# An antibody Fv against a *Marispirochaeta aestuarii* response regulator

A tryptophan on a helix marks this site on a response regulator from *Marispirochaeta aestuarii*, with nonpolar side chains beside it and charged ones nearby.

Target: MRKAIVCVDDEAILLMGMKAVLEWAFGERFIYRTVCNALEVSGLLEGLQEKGIEIALLVTDLNMPDMRGDVLLEKIWEQNFRIPAIVVTGEADLYQTKLLVKKGIVKAVIKKPWKNMDFISTLRLFLEE

Starting Fv: VH: EVQLVQSGPELKKPGASVKVSCKASGYTFTDSLMNWVRQAPGQGLEWMGWIDTENGEPTYADDFKGRFVFSLDTSVSTAYLQISSLKAEDTAVYYCERPSSGGNWGQGTLVTVSS VL: DIQVTQSPSSLSASVGDRVTITCITSTDDMTFINWYQQKPGKVPKLLISGVSELAPGVPSRFSGSGSGTDFTLTISSLQPEDVATYYCLQLAGPFVTFGQGTKVEIK

Modelled complex:
């Protein structure tokens, strides 16, 4: 069964770079999906579920114009999605993620700008065999 | 088995256009980005850009903004590189490449531009 | 503007020698390094992804290392079939750049 990794960030160019890194690092183990608009995430997740595709990981920015990533994550939780999340965010937003980490919704926080090797190493902790 | 099969060599005059194809098989075409890479005779590899096969959105390296256009036909799992207003310096082998942990390269398409 | 400087541009070594090729990047932000081998007349082949991960089927004499802006491809014991041009590739955010290449020959 193929599992999906979903990446959310309002900067489409960063998403394409992230998708390339994931493809080179993990290859055909996963399906990679990117979303530029946080309002569209629930629809994507529902569509993947309808196809029987498990979502292994959600990677999201917090600071997005239409809906903040912390709001997105709580919305997904309320909709009964139980997806491990990794937050990629700037230094100013670190405090805001602490409650989500305490609740077990956010598994790790990666500071922007990030090193792709640290990003990949973090993901491996949650995507093992 | 993943395969990227490119169209055959092209001989063109300056000012003409060319369209190189890259047909993918062995995986779901829309699940992976597609890179385009150029190699002029005796020279190194140059990244030209990539296209997101999920939504058709291209990104071009600075030197390839303009005369170079990436496109897709997902119904036949094929990526295209079109080069317009060909110049002699466009003479090169053009590769498609799919990011993967094993690396998947097309066999290359030689485009020769001469008077 | 991302720049990748690869050195040396060429080298000649004996079978069994340890060979080191260096790739210096202009930034360490969002950096991801791949190494490729291109034998004469052949298409490029991925050797190493993500600085140090050997691609499937690549002999263990190849290794990658590095951090920050300095990255190295090492061939621990050069073999005749390793005659090729080697390229590093840097992905930094949305930007991709190949190094200039290193031509490896046998003495």

In the starting design, both antibody chains met target W24. The light chain also covered target V21 and M117, while the heavy chain formed salt bridges with target R2, K19, E28 and R33. Numbering runs sequentially along each chain rather than following an antibody scheme. All structures and outcomes were computed, not measured, and may be mistaken.

## 1. Heavy-chain L33->I

With heavy-chain L33->I, the mutant ranked level with the starting design. Isoleucine kept leucine's contacts with target K19 and A20 and the backbone hydrogen bond to E23, adding M16. The isomers seemed interchangeable, and leucine stayed.

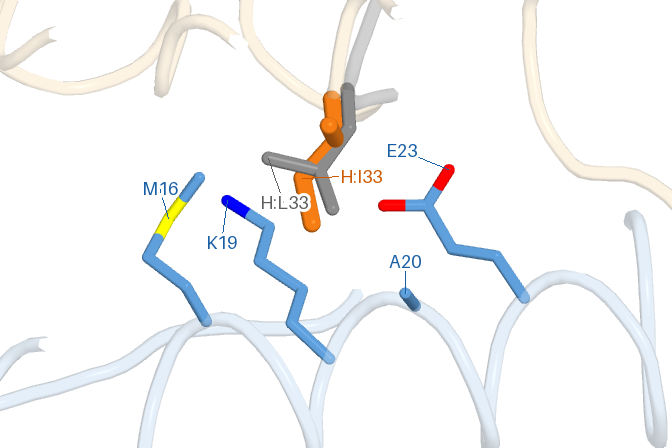
Heavy-chain L33->I beside target M16, K19, A20 and E23, with the old side chain gray, the new orange and the target blue. Each close-up shows one of several predicted models, with close polar atoms joined by dashes; the discussion ignores those that don't recur across predictions.

## 2. Light-chain F32->M

Light-chain F32->M lowered computed binding. Phenylalanine had rested against target V21, W24, N116 and M117, whereas methionine reached only W24 and A25. A flexible chain probably covered this patch less well than a ring.

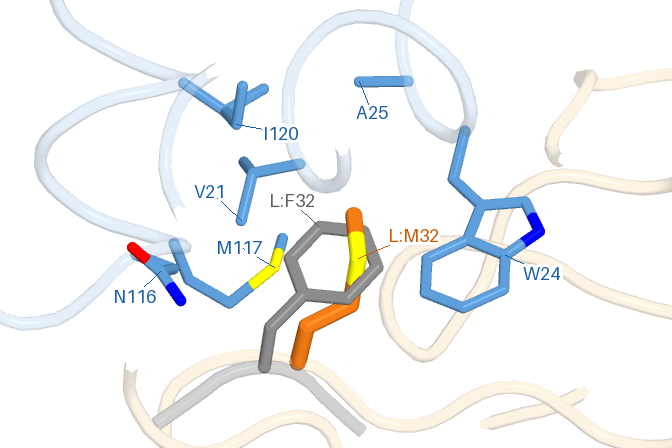
Light-chain F32->M among target V21, W24, A25, N116, M117 and I120.

## 3. Light-chain T31->N

The ranking hardly moved with light-chain T31->N, which was not kept. Threonine's main-chain hydrogen bond with target N116 gave way to glancing contact with N116 and M117. That bond may have been dispensable, or offset by light-chain L91 meeting target A20.

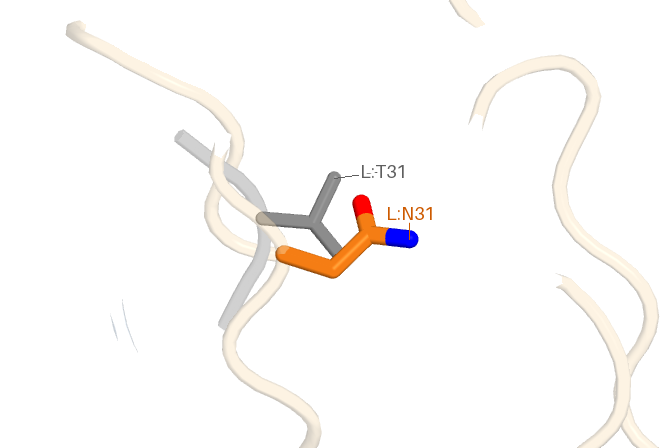
Light-chain T31->N, with no target residue near enough to draw.

## 4. Heavy-chain R98->H

Computed binding fell sharply with heavy-chain R98->H. Arginine had formed a salt bridge with target E28, and the mutant could not be placed reliably. Histidine, shorter and mostly neutral, probably could not sustain that pairing.

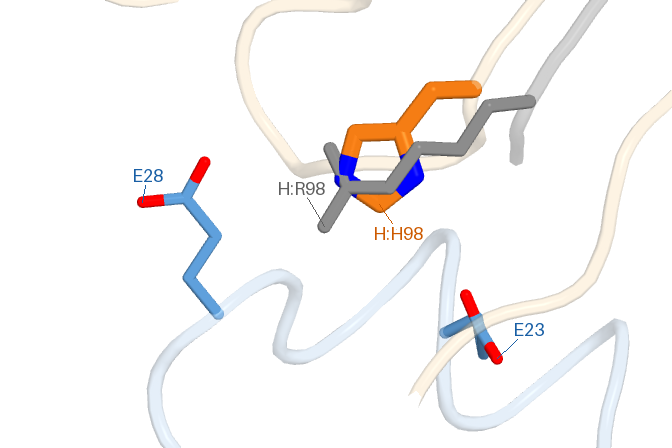
Heavy-chain R98->H near target E23 and E28.

## 5. Heavy-chain Y27->E

The heavy-chain Y27->E mutant ranked lower. Tyrosine had only grazed target E28, and glutamate only grazed target R2. Such faint contacts did not explain the loss.

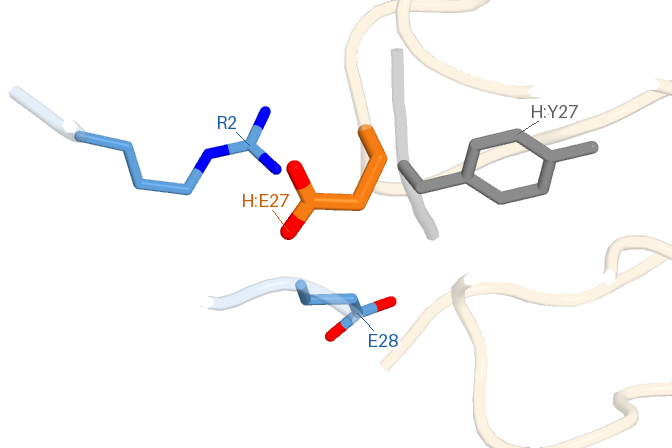
Heavy-chain Y27->E with target R2 and E28.

## 6. Light-chain F32->W

Light-chain F32->W raised computed binding and gave the best design so far. Tryptophan retained target V21, W24, N116 and M117 and extended to A25 and I120, suggesting that its larger ring filled the patch better. Elsewhere, heavy-chain S32 gained a hydrogen bond to target E23, while light-chain L89 lost contact with target W24.

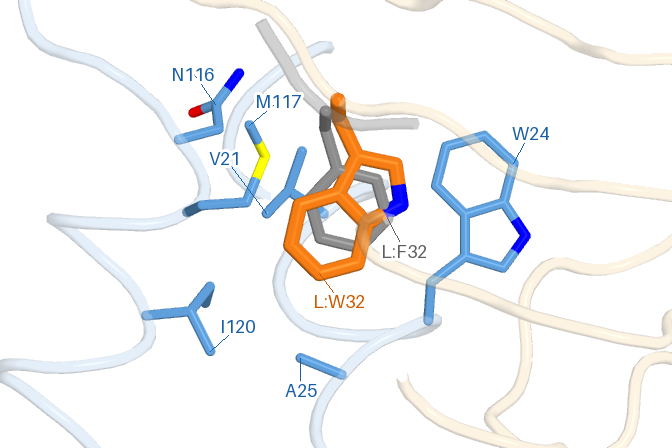
Light-chain F32->W among target V21, W24, A25, N116, M117 and I120.

## 7. Light-chain E53->D

Adding light-chain E53->D left computed binding essentially unchanged. Aspartate formed a salt bridge with target R124, where glutamate had lacked a steady partner. The cost of shedding water may have cancelled the attraction, and glutamate stayed.

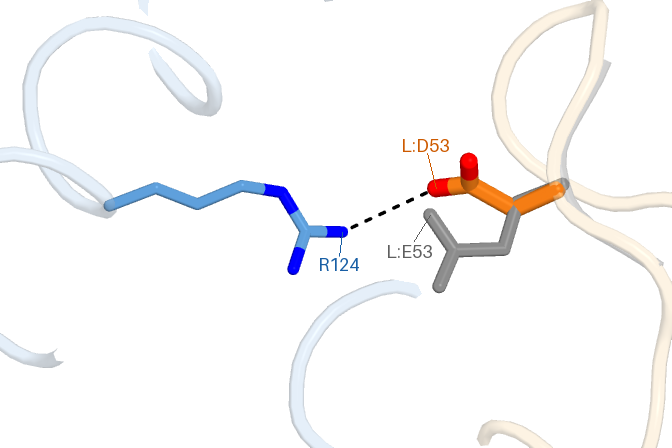
Light-chain E53->D beside target R124.

## 8. Light-chain N34->W

With light-chain N34->W, the mutant ranked far below the best design so far. Asparagine had lain against target W24, and its replacement yielded no dependable model of the complex. Tryptophan was probably too bulky for that space.

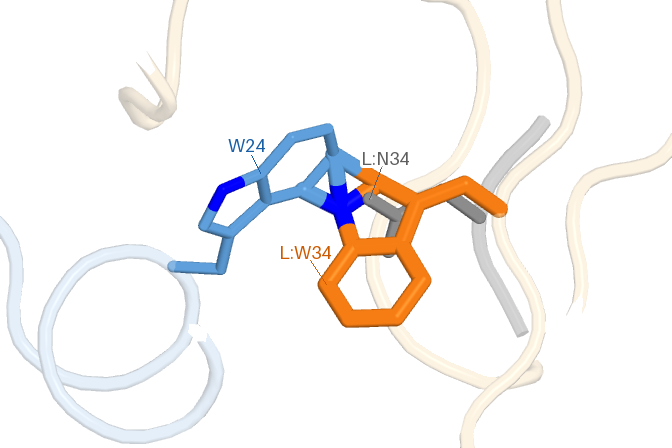
Light-chain N34->W next to target W24.

## 9. Light-chain W32->Y

Computed binding went down with light-chain W32->Y. Tyrosine preserved most of tryptophan's contacts but missed target I120, and heavy-chain S32 lost its hydrogen bond to target E23. Phenylalanine and methionine had also fallen short of that isoleucine, suggesting that tryptophan's reach mattered.

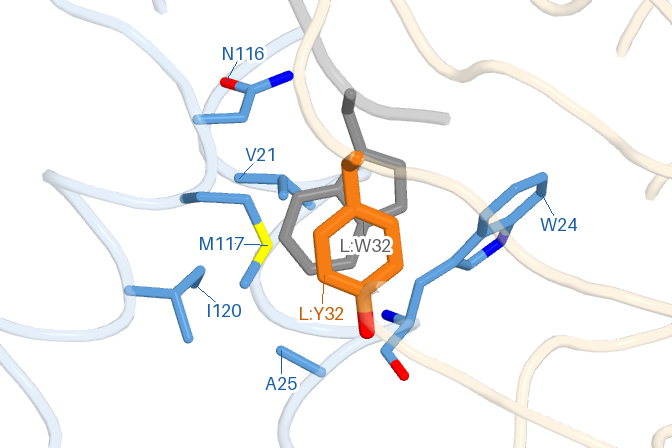
Light-chain W32->Y among target V21, W24, A25, N116, M117 and I120.

## 10. Heavy-chain Y27->H

Heavy-chain Y27->H lowered the ranking. Tyrosine had no steady target contact here, and histidine merely brushed target R2. Elsewhere, heavy-chain D52 lost target M16 and light-chain L91 lost target V21, although light-chain L89 regained target W24. Since glutamate had also ranked lower, tyrosine may have supported the shape of its own loop.

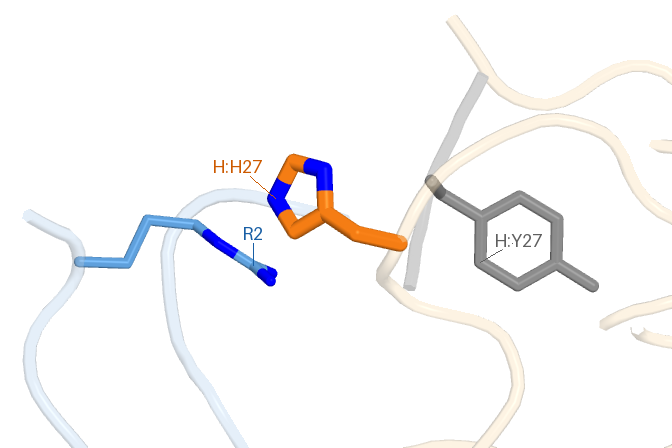
Heavy-chain Y27->H near target R2, with the old binder laid onto the new pose.

## 11. Light-chain W32->H + L91->W

Together, light-chain W32->H + L91->W sent computed binding far down. Both original residues had contacted target V21 and W24, and the mutant's placement was uncertain. Shrinking one side chain while enlarging the other may have spoiled their shared fit, but neither edit could be blamed alone.

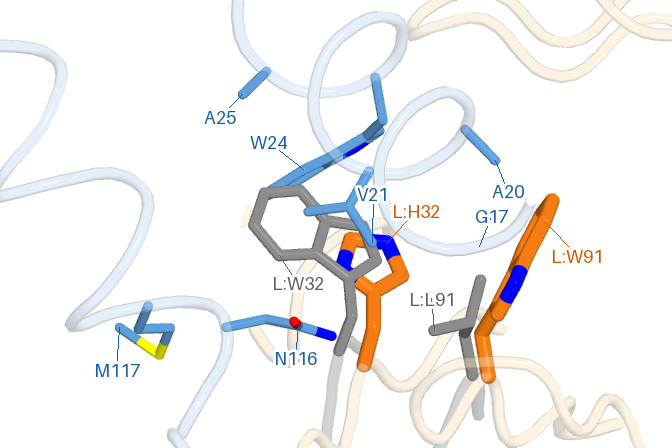
Light-chain W32->H + L91->W around target G17, A20, V21, W24, A25, N116 and M117.

## 12. Light-chain G50->V

The light-chain G50->V mutant ranked below the best design so far. Glycine had skimmed target M117. Valine instead met target A25, while light-chain W32 lost its contact with target M117. The added side chain may have crowded the binder's tryptophan.

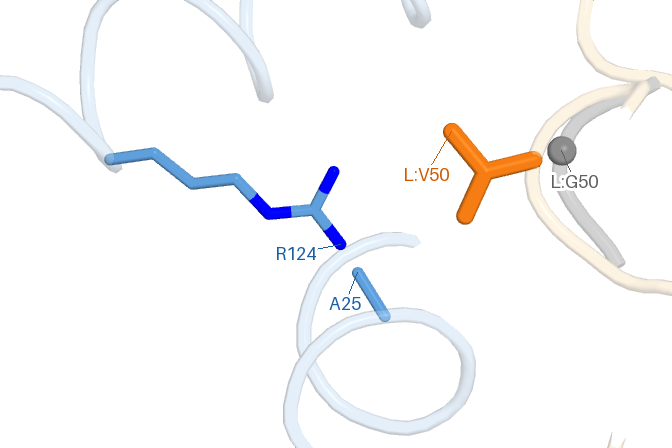
Light-chain G50->V with target A25 and R124.

## 13. Light-chain L91->S

Light-chain L91->S reduced computed binding. Leucine had spanned target V21 and W24, whereas serine kept only W24. A small polar group was probably a poor cover for this nonpolar surface.

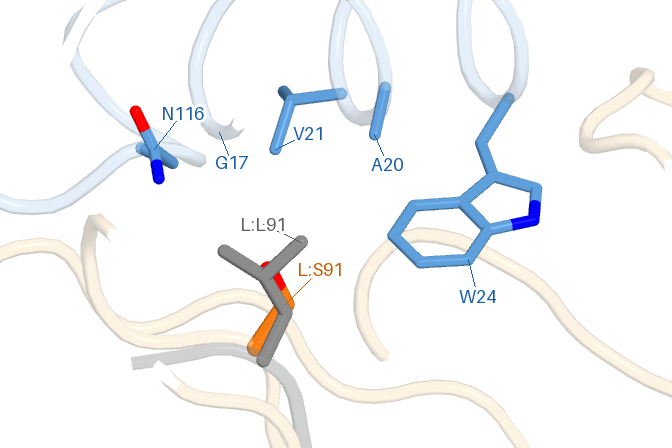
Light-chain L91->S near target G17, A20, V21, W24 and N116.

## 14. Heavy-chain P99->A + light-chain P94->G

Heavy-chain P99->A + light-chain P94->G made no clear difference to the ranking. Alanine maintained proline's contacts with target E23 and W24. Glycine largely let go of target I13, but light-chain F95 met that residue instead, perhaps compensating. Neither edit was carried forward.

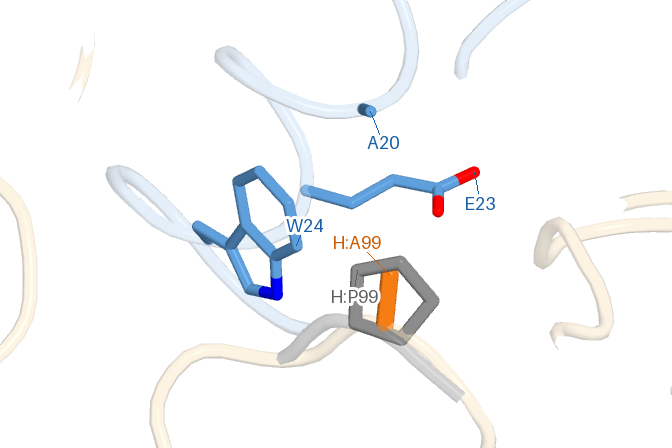
Heavy-chain P99->A beside target A20, E23 and W24.

## 15. Heavy-chain T28->N + light-chain S49->F

The heavy-chain T28->N + light-chain S49->F mutant roughly tied with the best design so far. Heavy-chain position 28 had no steady target partner before or after. Phenylalanine settled against target W24, which serine had scarcely reached, and A25. However, light-chain W32 lost target A25, so contact may simply have been redistributed. Both edits were dropped.

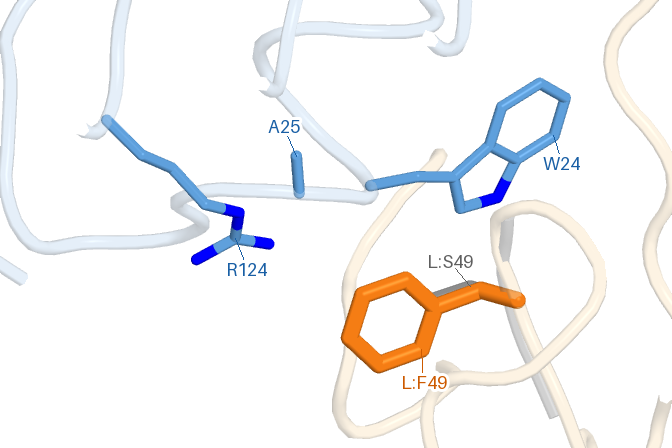
Light-chain S49->F with target W24, A25 and R124.

## 16. Light-chain L91->N

A large drop in computed binding followed light-chain L91->N. Leucine had covered target V21 and W24, but asparagine gave no trustworthy arrangement of the complex. As with serine, a polar side chain seemed ill suited here.

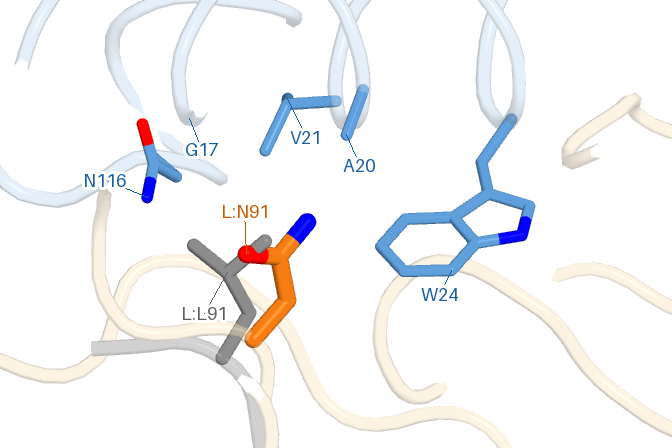
Light-chain L91->N laid onto the earlier design's pose, near target G17, A20, V21, W24 and N116.

## 17. Heavy-chain S32->R + P99->I

With heavy-chain S32->R + P99->I, the mutant ranked higher, and both edits were kept. Serine had hydrogen-bonded to target E23. Arginine lay along target E23 and Y32, hydrogen-bonded to the backbone of target G27 and F30, and formed a salt bridge with target E28. Isoleucine retained proline's contacts with target E23 and W24, while heavy-chain S100 gained a hydrogen bond to target E28. Arginine's length and charge plausibly suited this acidic region, but neither edit was tested alone.

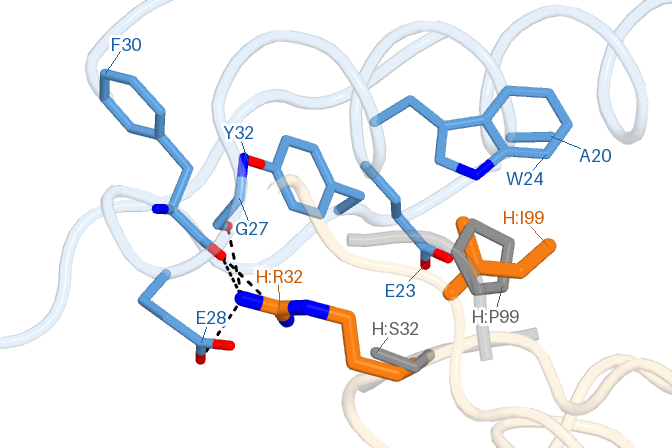
Heavy-chain S32->R + P99->I among target A20, E23, W24, G27, E28, F30 and Y32.

## What the predictions favored

The best design overall carried light-chain F32->W and heavy-chain S32->R + P99->I. It ranked far above the start, with a confidently predicted interface.

Final Fv: VH: EVQLVQSGPELKKPGASVKVSCKASGYTFTDRLMNWVRQAPGQGLEWMGWIDTENGEPTYADDFKGRFVFSLDTSVSTAYLQISSLKAEDTAVYYCERISSGGNWGQGTLVTVSS VL: DIQVTQSPSSLSASVGDRVTITCITSTDDMTWINWYQQKPGKVPKLLISGVSELAPGVPSRFSGSGSGTDFTLTISSLQPEDVATYYCLQLAGPFVTFGQGTKVEIK

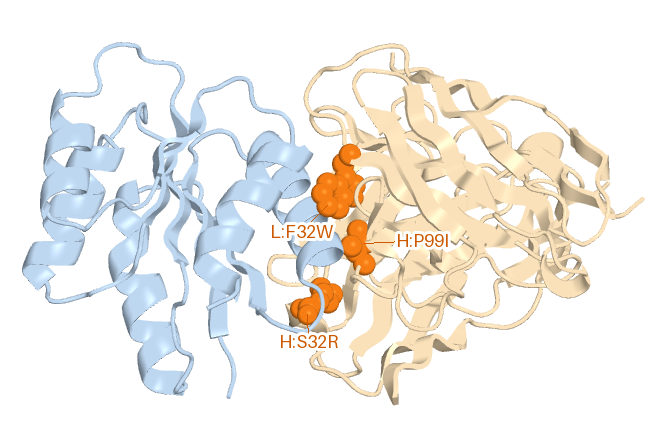
The final complex, with the target pale blue, the binder pale orange and side chains that differ from the start as orange spheres.

The predictions favored broad nonpolar cover around target V21 and W24: tryptophan at light-chain 32, reaching to target I120, and leucine at light-chain 91. At target E28 they favored arginine at heavy-chain 98, joined by arginine at heavy-chain 32 in combination with isoleucine at 99. Heavy-chain D31, D52 and E54 and light-chain D28 paired with the target's basic residues, and heavy-chain W50 covered target M16, G17 and A20, although these positions were never varied.

The predictions disfavored smaller side chains at light-chain 32, polar ones at light-chain 91, added bulk at light-chain 34 or 50, and the replacements tried for heavy-chain Y27 and R98. An extra contact was often not enough, particularly when it came at the expense of light-chain W32.